Sequence changes in a nanobody against a gamma-glutamylcyclotransferase family protein

The target, a gamma-glutamylcyclotransferase family protein from Comamonadaceae, has this sequence: MPDETLHPFSRYVFVYGTLRRGGSNDITRLTPRAAFLGEATVCGTLYDLGAYPGIALHLVDVAEQGDFSVHGEVYAISPELEIRLDEIEGLLPEPNGEYEKREISVSVGGQQLQCLVYEINSEYLQNATRIVHGDWMSGRRP

The binder, a nanobody, starts from this one: QVQLVESGGGLVQAEGSLRLSCLVSGDTGSAKFMGWYRQAPGKQREFVARISFRGRITYADSVRGRFTISKDNSKKTLYLQMGSLQPEDTAVYYCRLLTIDDYWGQGTQVTVSS

In silico complex, binder last:
């Protein structure tokens, strides 16, 4: 198994769309390998952008006004994998402005972890449909 | 499986134009970007242009204003219209489909003579 054991993890990432297990860009197929830590939810609104989704994060909890939970997965990743994800999400080699990299606290496995998340820029939401149940993989799972 | 096939390269005089094509076959999944890269002899492969699924375009500074990327989804073809070509644009040009699988074409040679 080339170099997975030689690339220590340095960051956590919350993935909610095509990077999820079984998704079209399944993160578990990348090298160096991500380490799965568990499923989680975060507070936000999930939008259908066609071939992929976008999250708009909520900094203030508004759960009492409806279901603003977005389902996802948390992985530990190496610096090398972070660079690859940044490229996939359009931040490298030059940012295109569609997604922005954020850090949020995510509860997973009884722990609070600071996770990277790729949030959609609001400029791209003008005609987007909300995925009310917050789960990109619902109806897309094999 | 996805395949990318470039065409349209060749020899052109300085200040001339070429149009590259990249035919995409297979299931592209949820690819967010398609793009063009190039590699001159003795240099690292470098970014030229990309277009997102939703049509957002990014150019390298060295080609901005001279090159135009476009796509035709019905023909599954990515294009690069190259104008005002200069000898430093001489390189092998590669089509890329940016997914987790990271597909590249075989490349097409562009040679710009002075």
């Amino acid at each position: 198994m080339p170099d997975e054991t030689l690339h220590p993890f340095s960051r956590y990432v919350f993935v909610y769309g095509t990077l999820r297990r079984g998704g079209s860009n399944d993160i578990t197929r990348l090298t160096p390998r991500a380490a799965f830590l568990g499923e989680a939810t975060v507070c936000g609104t999930l939008y259908d952008l066609g071939a992929y989704p976008g999250i708009a994060l909520h900094l203030v909890d508004v759960a009492e006004q409806g279901d603003f939970s977005v389902h996802g997965e948390v992985y530990a990743i190496s610096p090398e994998l972070e660079i690859r994800l940044d490229e996939i999400e359009g931040l490298l080699p030059e940012p295109n402005g569609e997604y922005e990299k954020r850090e949020i606290s995510v509860s997973v496995g009884g722990q609070q972890l600071q996770c990277l998340v790729y949030e959609i820029n609001s400029e791209y939401l003008q005609n987007a449909t909300r995925i009310v149940h917050g789960d990109w993989m619902s109806g897309r799972r094999p | 499986q996805v395949q990318l096939v470039e065409s349209g390269g060749g020899l052109v005089q300085a200040e001339g134009s070429l149009r590259l094509s990249c035919l995409v076959s297979g299931d592209t999944g949820s690819a967010k970007f398609m793009g063009w890269y190039r590699q001159a002899p003795g240099k690292q492969r470098e970014f030229v242009a990309r277009i997102s699924f939703r049509g957002r375009i990014t150019y390298a500074d060295s080609v901005r204003g001279r090159f135009t990327i476009s796509k035709d989804n019905s023909k599954k073809t990515l294009y690069l219209q190259m104008g005002s070509l200069q000898p430093e644009d001489t390189a092998v040009y590669y089509c890329r489909l940016l997914t987790i699988d990271d597909y590249w074409g075989q490349g097409t040679q562009v040679t710009v003579s002075s």

The site is mostly loop, with some helix. One side holds target Asn25, Arg29 and Leu30, along with Arg84, Glu87 and Ile88, and faces CDR3. The other holds target Leu49 to Tyr52 and the stretch from Glu89 to Tyr99, and faces mainly CDR1 and CDR2. Numbering is sequential along each chain, with no antibody scheme applied.

All structures and binding outcomes here are computed predictions, and none has been tested by experiment. Each trial modifies the best binder so far, the working design, and is compared with it.

The first trial, Ser30Val in CDR1, is predicted to enhance affinity. The serine packs on target Thr18 and hydrogen bonds to Ser24 and the Ala51 backbone. Valine gives these up and rests on target Ala51 and Tyr52, a methyl group and a ring that plausibly suit a nonpolar partner. Elsewhere, binder Lys32 gains packing on target Glu89, binder Ser52 and Arg56 gain hydrogen bonds to target Glu98 and Asn96, and binder Leu98 loses its packing on target Glu87. The benefit may therefore be partly indirect. Val30 enters the working design.

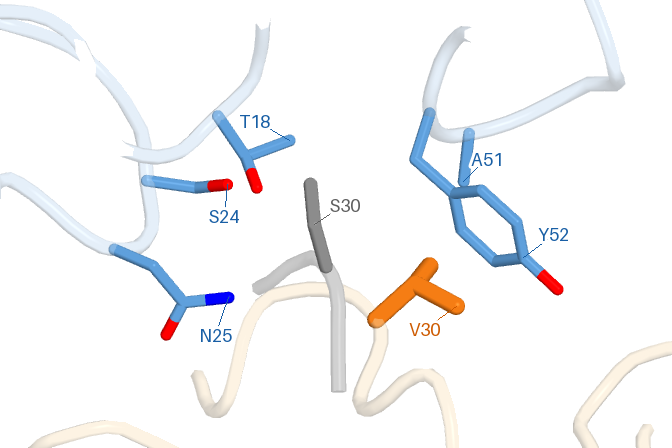
Ser30Val beside target Thr18, Ser24, Ala51 and Tyr52, with the old side chain gray, the new one orange and target residues blue. These views use one predicted model apiece and draw its polar contacts as dashes; the text follows the consensus of the predictions, so the two can differ.

The second trial combines Ser52Asp, Arg54Glu, Arg56His and Tyr59Asn in CDR2, and the predicted effect is much weaker binding. No reliable binding mode emerges, so only the old contacts can guide us. Binder Arg54 bonds to the backbones of target Leu49 and Tyr124, Arg56 to target Asn96 and Tyr124, and Ser52 to target Glu98, while Tyr59 only grazes target Glu94. Removing two arginines and adding two acids near Glu98 looks electrostatically costly, though no single substitution can be blamed.

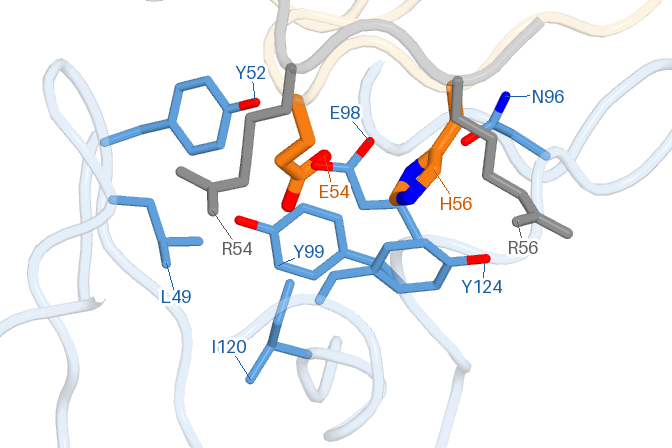
Arg54Glu and Arg56His overlaid on the working design's pose, near target Leu49, Tyr52, Asn96, Glu98 and Tyr124.

In the third trial, Ile100Gly in CDR3 is predicted to make the binder far looser than the working design. The isoleucine lies against target Asn25, Asp26, Arg29, Leu30 and Ile88, and its backbone bonds to Asn25. With glycine the complex cannot be modelled convincingly. Having no side chain, it presumably leaves this surface uncovered and makes the loop more flexible.

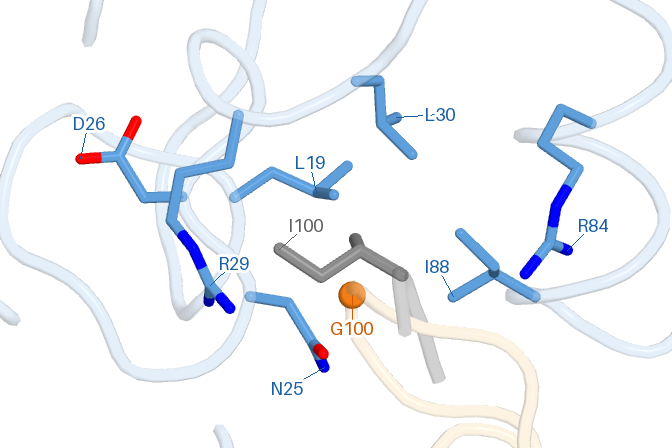
Ile100Gly overlaid on the working design's pose, among target Asn25, Asp26, Arg29, Leu30 and Ile88.

Carrying Ile100Lys, in the fourth trial, the binder is expected to attach far less firmly. Its position on the target becomes uncertain, so simply having a side chain here is not enough. Lysine is long and positively charged, probably a poor match for a spot bordered by target Arg29 and the nonpolar Leu30 and Ile88.

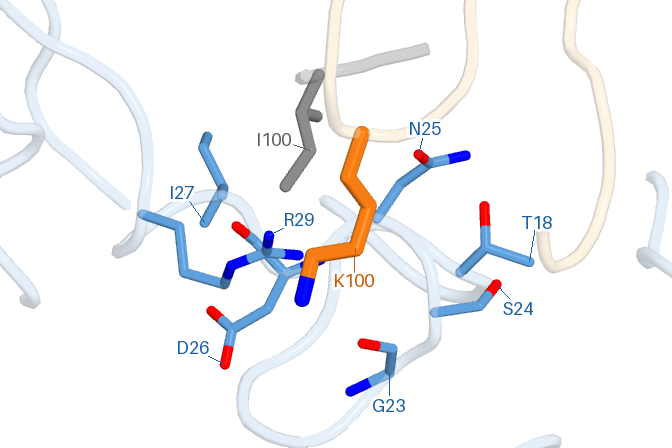
Lysine in place of binder Ile100, overlaid on the working design's pose near target Asn25, Asp26 and Arg29.

The fifth trial, Asp101Gln in CDR3, gives a predicted binder much worse than the working design. The aspartate forms a salt bridge with target Arg29, and the variant has no dependable placement. Glutamine can hydrogen bond but carries no charge, so the natural inference is that a negative charge helps hold this version of the loop against the arginine.

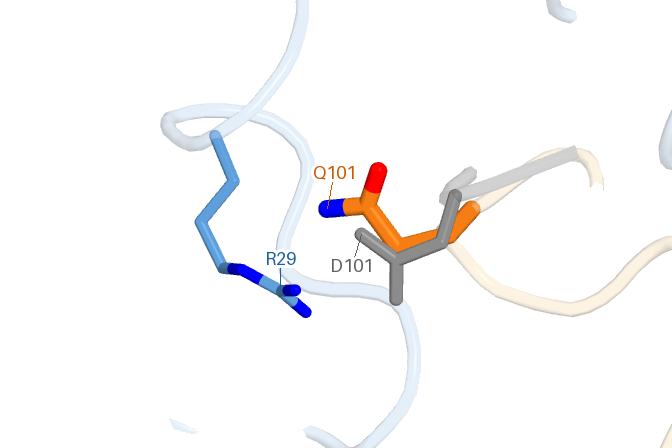
Asp101Gln overlaid on the working design's pose, next to target Arg29.

The sixth trial brings together Phe33Leu, Ser52His, Ile57Leu and Asp102Val, a set predicted to reduce affinity sharply. In the working design, binder Phe33 covers target Ile88, Glu89, Gly90 and Asn96, Ser52 bonds to target Glu98, and Asp102 pairs with target Arg84. Binder Ile57 hardly reaches the target. No clear complex forms in the model. A bulky histidine in a serine's space or the missing salt bridge could be responsible, but the effects cannot be separated.

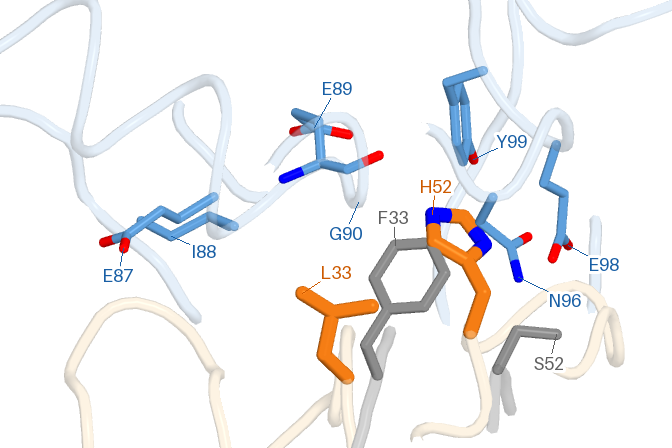
Phe33Leu and Ser52His overlaid on the working design's pose, with target Ile88, Glu89, Gly90, Asn96 and Glu98.

The seventh trial is Lys32Tyr in CDR1, and its computed effect is far weaker binding. The lysine does two jobs, packing against target Tyr52 and Tyr99 and forming a salt bridge with Glu89. The variant finds no trustworthy pose. Tyrosine cannot supply the charge, and its rigid ring may not fit where a flexible chain does.

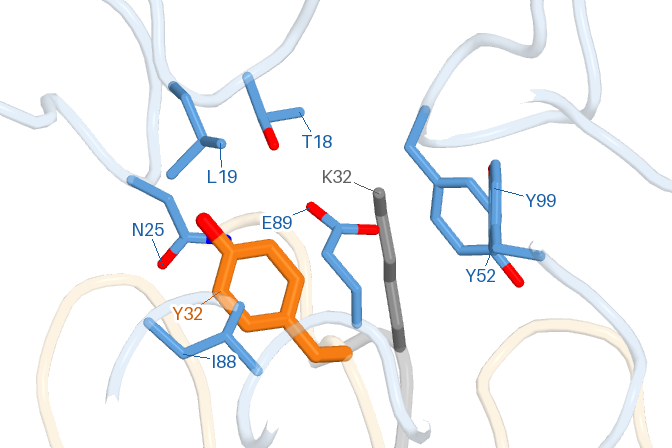
Lys32Tyr overlaid on the working design's pose, near target Tyr52, Glu89 and Tyr99.

In the eighth trial, Lys32Tyr, Phe53Asn, Thr99Pro and Asp101Gly are expected to make the binder much looser. The set removes the salt bridges to target Glu89 and Arg29 and the binder ring that lies on target Tyr52. Proline, which has no amide hydrogen, may also disturb the backbone bond from binder position 99 to target Arg84. The pose is unresolved, but Lys32Tyr is damaging enough alone that we learn little about its companions.

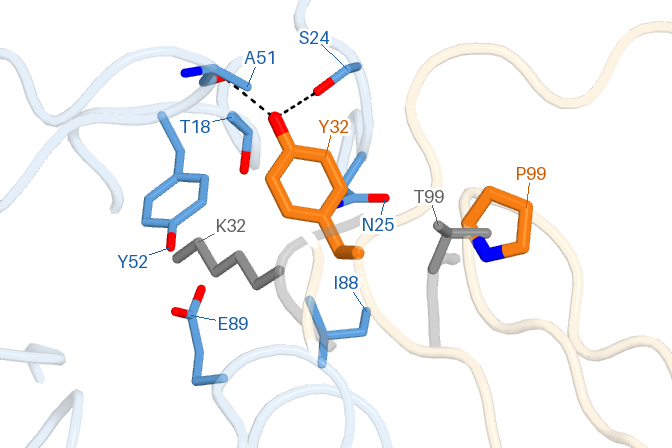
Lys32Tyr and Thr99Pro, with target Asn25, Tyr52, Ile88 and Glu89.

With Val30Phe, Phe53Glu, Ile57Met and Ile100Ser, the ninth trial, the binder is predicted to attach much less firmly. Binder Val30 and Phe53 both rest on target Tyr52, and here one grows considerably while the other becomes charged. The side chain facing target Asn25, Arg29 and Leu30 also shrinks, and the lightly engaged position 57 changes shape. Spoiling the nonpolar cover over Tyr52 is one possible cause, but with four changes and no credible geometry it remains a guess.

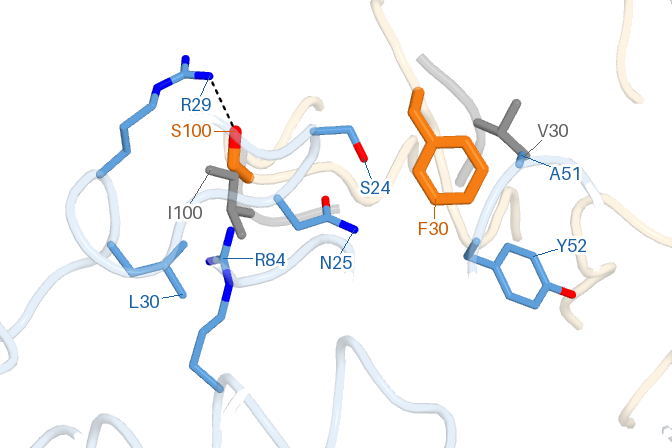
Ile100Ser and Val30Phe, with target Asn25, Arg29, Leu30, Ala51 and Tyr52.

The tenth trial, Asp102Pro in CDR3, yields a worse predicted binder than the working design, though the drop is less severe than the preceding ones. The aspartate packs and forms a salt bridge with target Arg84, whereas proline makes no consistent contact. Binder Val30 picks up target Ser24, and binder Ile100 slips off target Asp26. The lost charge pair probably explains the cost, perhaps along with a stiffer backbone.

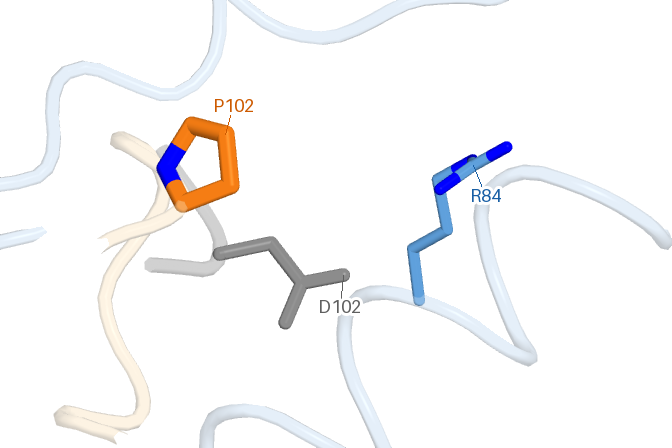
Asp102Pro beside target Arg84.

The eleventh trial, Leu98Met in CDR3, is computed to reduce affinity greatly. The leucine only brushes target Glu87 and Ile88, yet this conservative swap leaves the binder without a well-defined pose. The contacts do not explain it. The branched side chain might help to shape the loop.

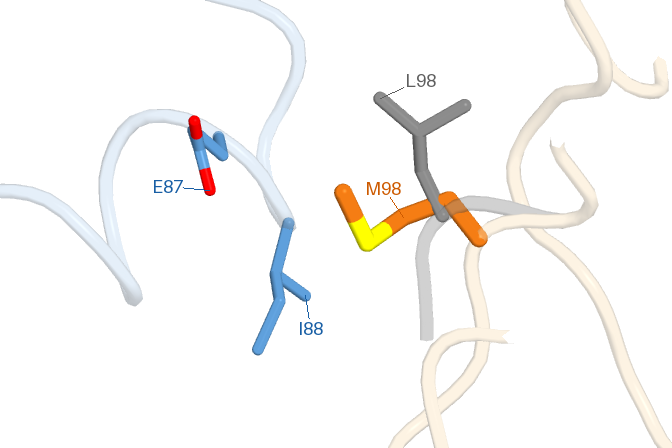
Leu98Met near target Glu87 and Ile88.

The twelfth trial combines Phe53Glu, Tyr59Glu, Ile100Asn and Asp102Gly, with the predicted effect that binding gets much weaker. The substitutions remove the ring on target Tyr52, put an acid near target Glu94, alter the packing by target Leu30 and Ile88, and drop the salt bridge to target Arg84. Any of these could contribute, and the modelled complex is too uncertain to say which.

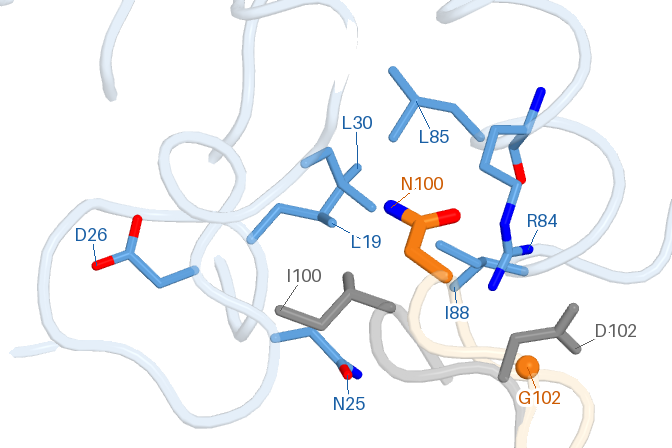
Ile100Asn and Asp102Gly overlaid on the working design's pose, among target Asn25, Asp26, Leu30, Arg84 and Ile88.

In the thirteenth trial, Phe53Ile, Arg56Gly, Ile57Leu and Thr99Leu are expected to produce a far looser binder. Again there is no reliable pose. Arg56Gly is an obvious suspect, since it deletes a side chain that packs and hydrogen bonds with target Asn96 and Tyr124. But the aromatic contact with target Tyr52 goes too, and Thr99Leu adds bulk where the binder backbone meets target Arg84.

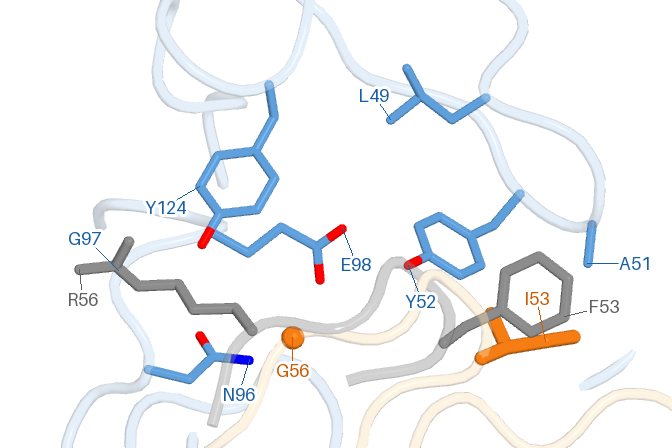
Arg56Gly and Phe53Ile, with target Ala51, Tyr52, Asn96, Glu98 and Tyr124.

Carrying Lys32Tyr, Phe53Tyr, Arg56Ser and Ile100Lys, in the fourteenth trial, the binder should attach far less firmly according to the prediction. It has no settled position on the target. Lys32Tyr and Ile100Lys each do this alone, and serine at 56 would lack the arginine's reach toward target Tyr124. Phe53Tyr cannot be judged in such company.

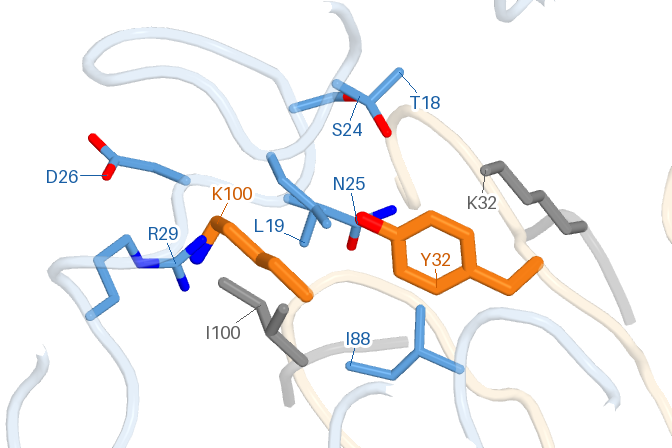
Lys32Tyr and Ile100Lys overlaid on the working design's pose, near target Thr18, Asn25, Asp26, Arg29 and Ile88.

The fifteenth trial, Phe53Trp in CDR2, gives a better predicted binder than the working design. Phenylalanine packs only on target Tyr52, while tryptophan spreads across Gly50, Ala51 and Tyr52. Glycine and alanine leave the target backbone accessible, and a broad, flat ring plausibly buries more of it. Trp53 joins Val30 in the working design.

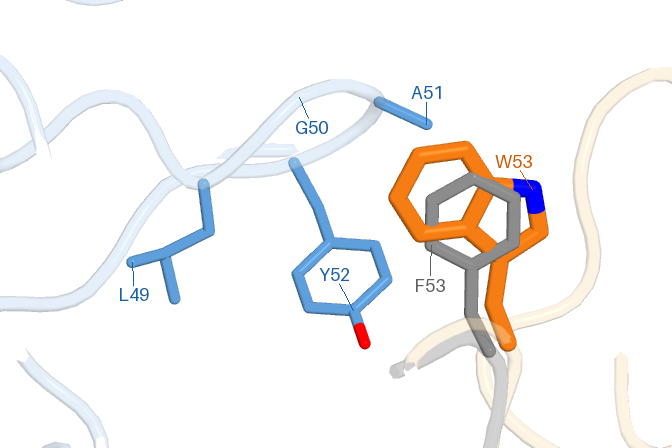
Phe53Trp against target Leu49, Gly50, Ala51 and Tyr52.

The sixteenth trial combines Phe33Met, Arg50Lys, Thr58Ala and Ile100Ser, and the set is predicted to enhance affinity. Binder Met33 touches target Ile88, Gly90 and Asn96 only lightly, where phenylalanine packs firmly. Lys50 keeps the arginine's hydrogen bonds to the backbones of target Gly90, Leu92 and Glu94, whose carbonyls suit a positive group. Ala58 trades a hydrogen bond to target Asn96 for packing on Glu94 and Asn96.

Binder Ser100 gives up packing on target Asp26 and Ile88 and a backbone bond to Arg84, but stays against Asn25, Arg29 and Leu30 and adds a hydrogen bond to Arg29. Elsewhere, binder Phe47 reaches target Glu94, binder Arg54 gains a backbone bond to target Tyr52, and binder Arg56 gains packing on target Glu98 while losing a backbone bond to Asn96. None of the four substitutions can take the credit alone, and Ile100Ser also appears in the unfavorable ninth trial, so its company matters. All four are kept.

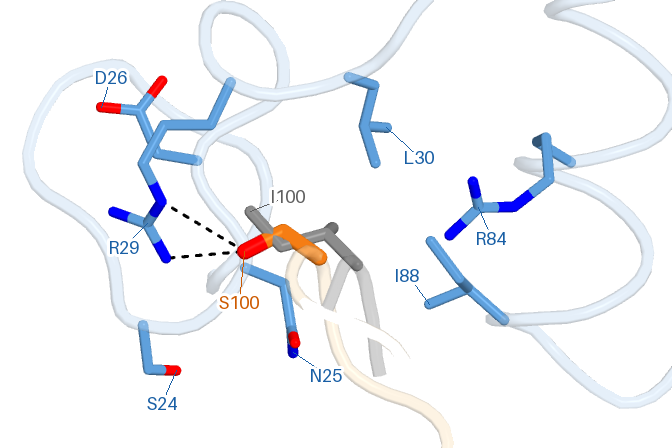
Ile100Ser among target Asn25, Asp26, Arg29, Leu30, Arg84 and Ile88.

This is the best design overall, with a confidently modelled interface and much better predicted binding than the start. It carries Ser30Val, Phe33Met, Arg50Lys, Phe53Trp, Thr58Ala and Ile100Ser: QVQLVESGGGLVQAEGSLRLSCLVSGDTGVAKMMGWYRQAPGKQREFVAKISWRGRIAYADSVRGRFTISKDNSKKTLYLQMGSLQPEDTAVYYCRLLTSDDYWGQGTQVTVSS

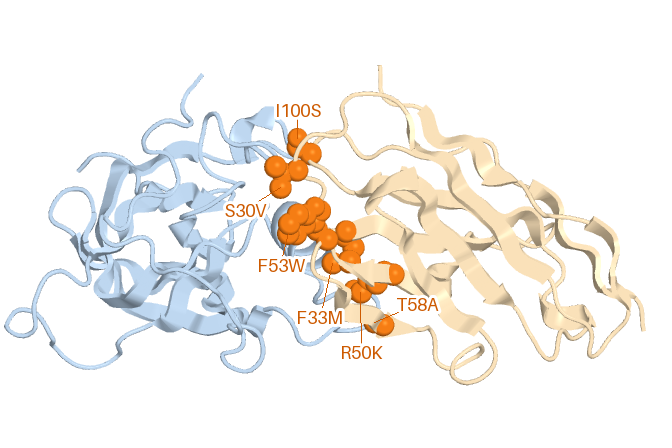
The final complex, with the target pale blue, the binder pale orange and the side chains that differ from the start as orange spheres.

For this target, the predictions favor nonpolar cover over its Gly50 to Tyr52 loop, supplied by valine at binder position 30 and tryptophan at 53. They favor lysine at 32 to pair with target Glu89. The best designs also keep lysine or arginine at 50 for the backbone of the target's Gly90 to Glu94 loop, and Ser52, Arg54 and Arg56 facing target Leu49, Asn96, Glu98 and Tyr124, although these are only ever changed in groups.

In CDR3, the predictions favor leucine at 98 and an uncharged side chain at 100 that can lie against target Asn25, Arg29 and Leu30, either isoleucine or, in the final combination, serine. The aspartates at 101 and 102 are worth keeping near target Arg29 and Arg84, though their salt bridges are not among the final model's main contacts. The changes to avoid are tyrosine at 32, methionine at 98, glycine or lysine at 100, glutamine at 101, proline at 102 and, less certainly, new acids in CDR2 facing the target's glutamates.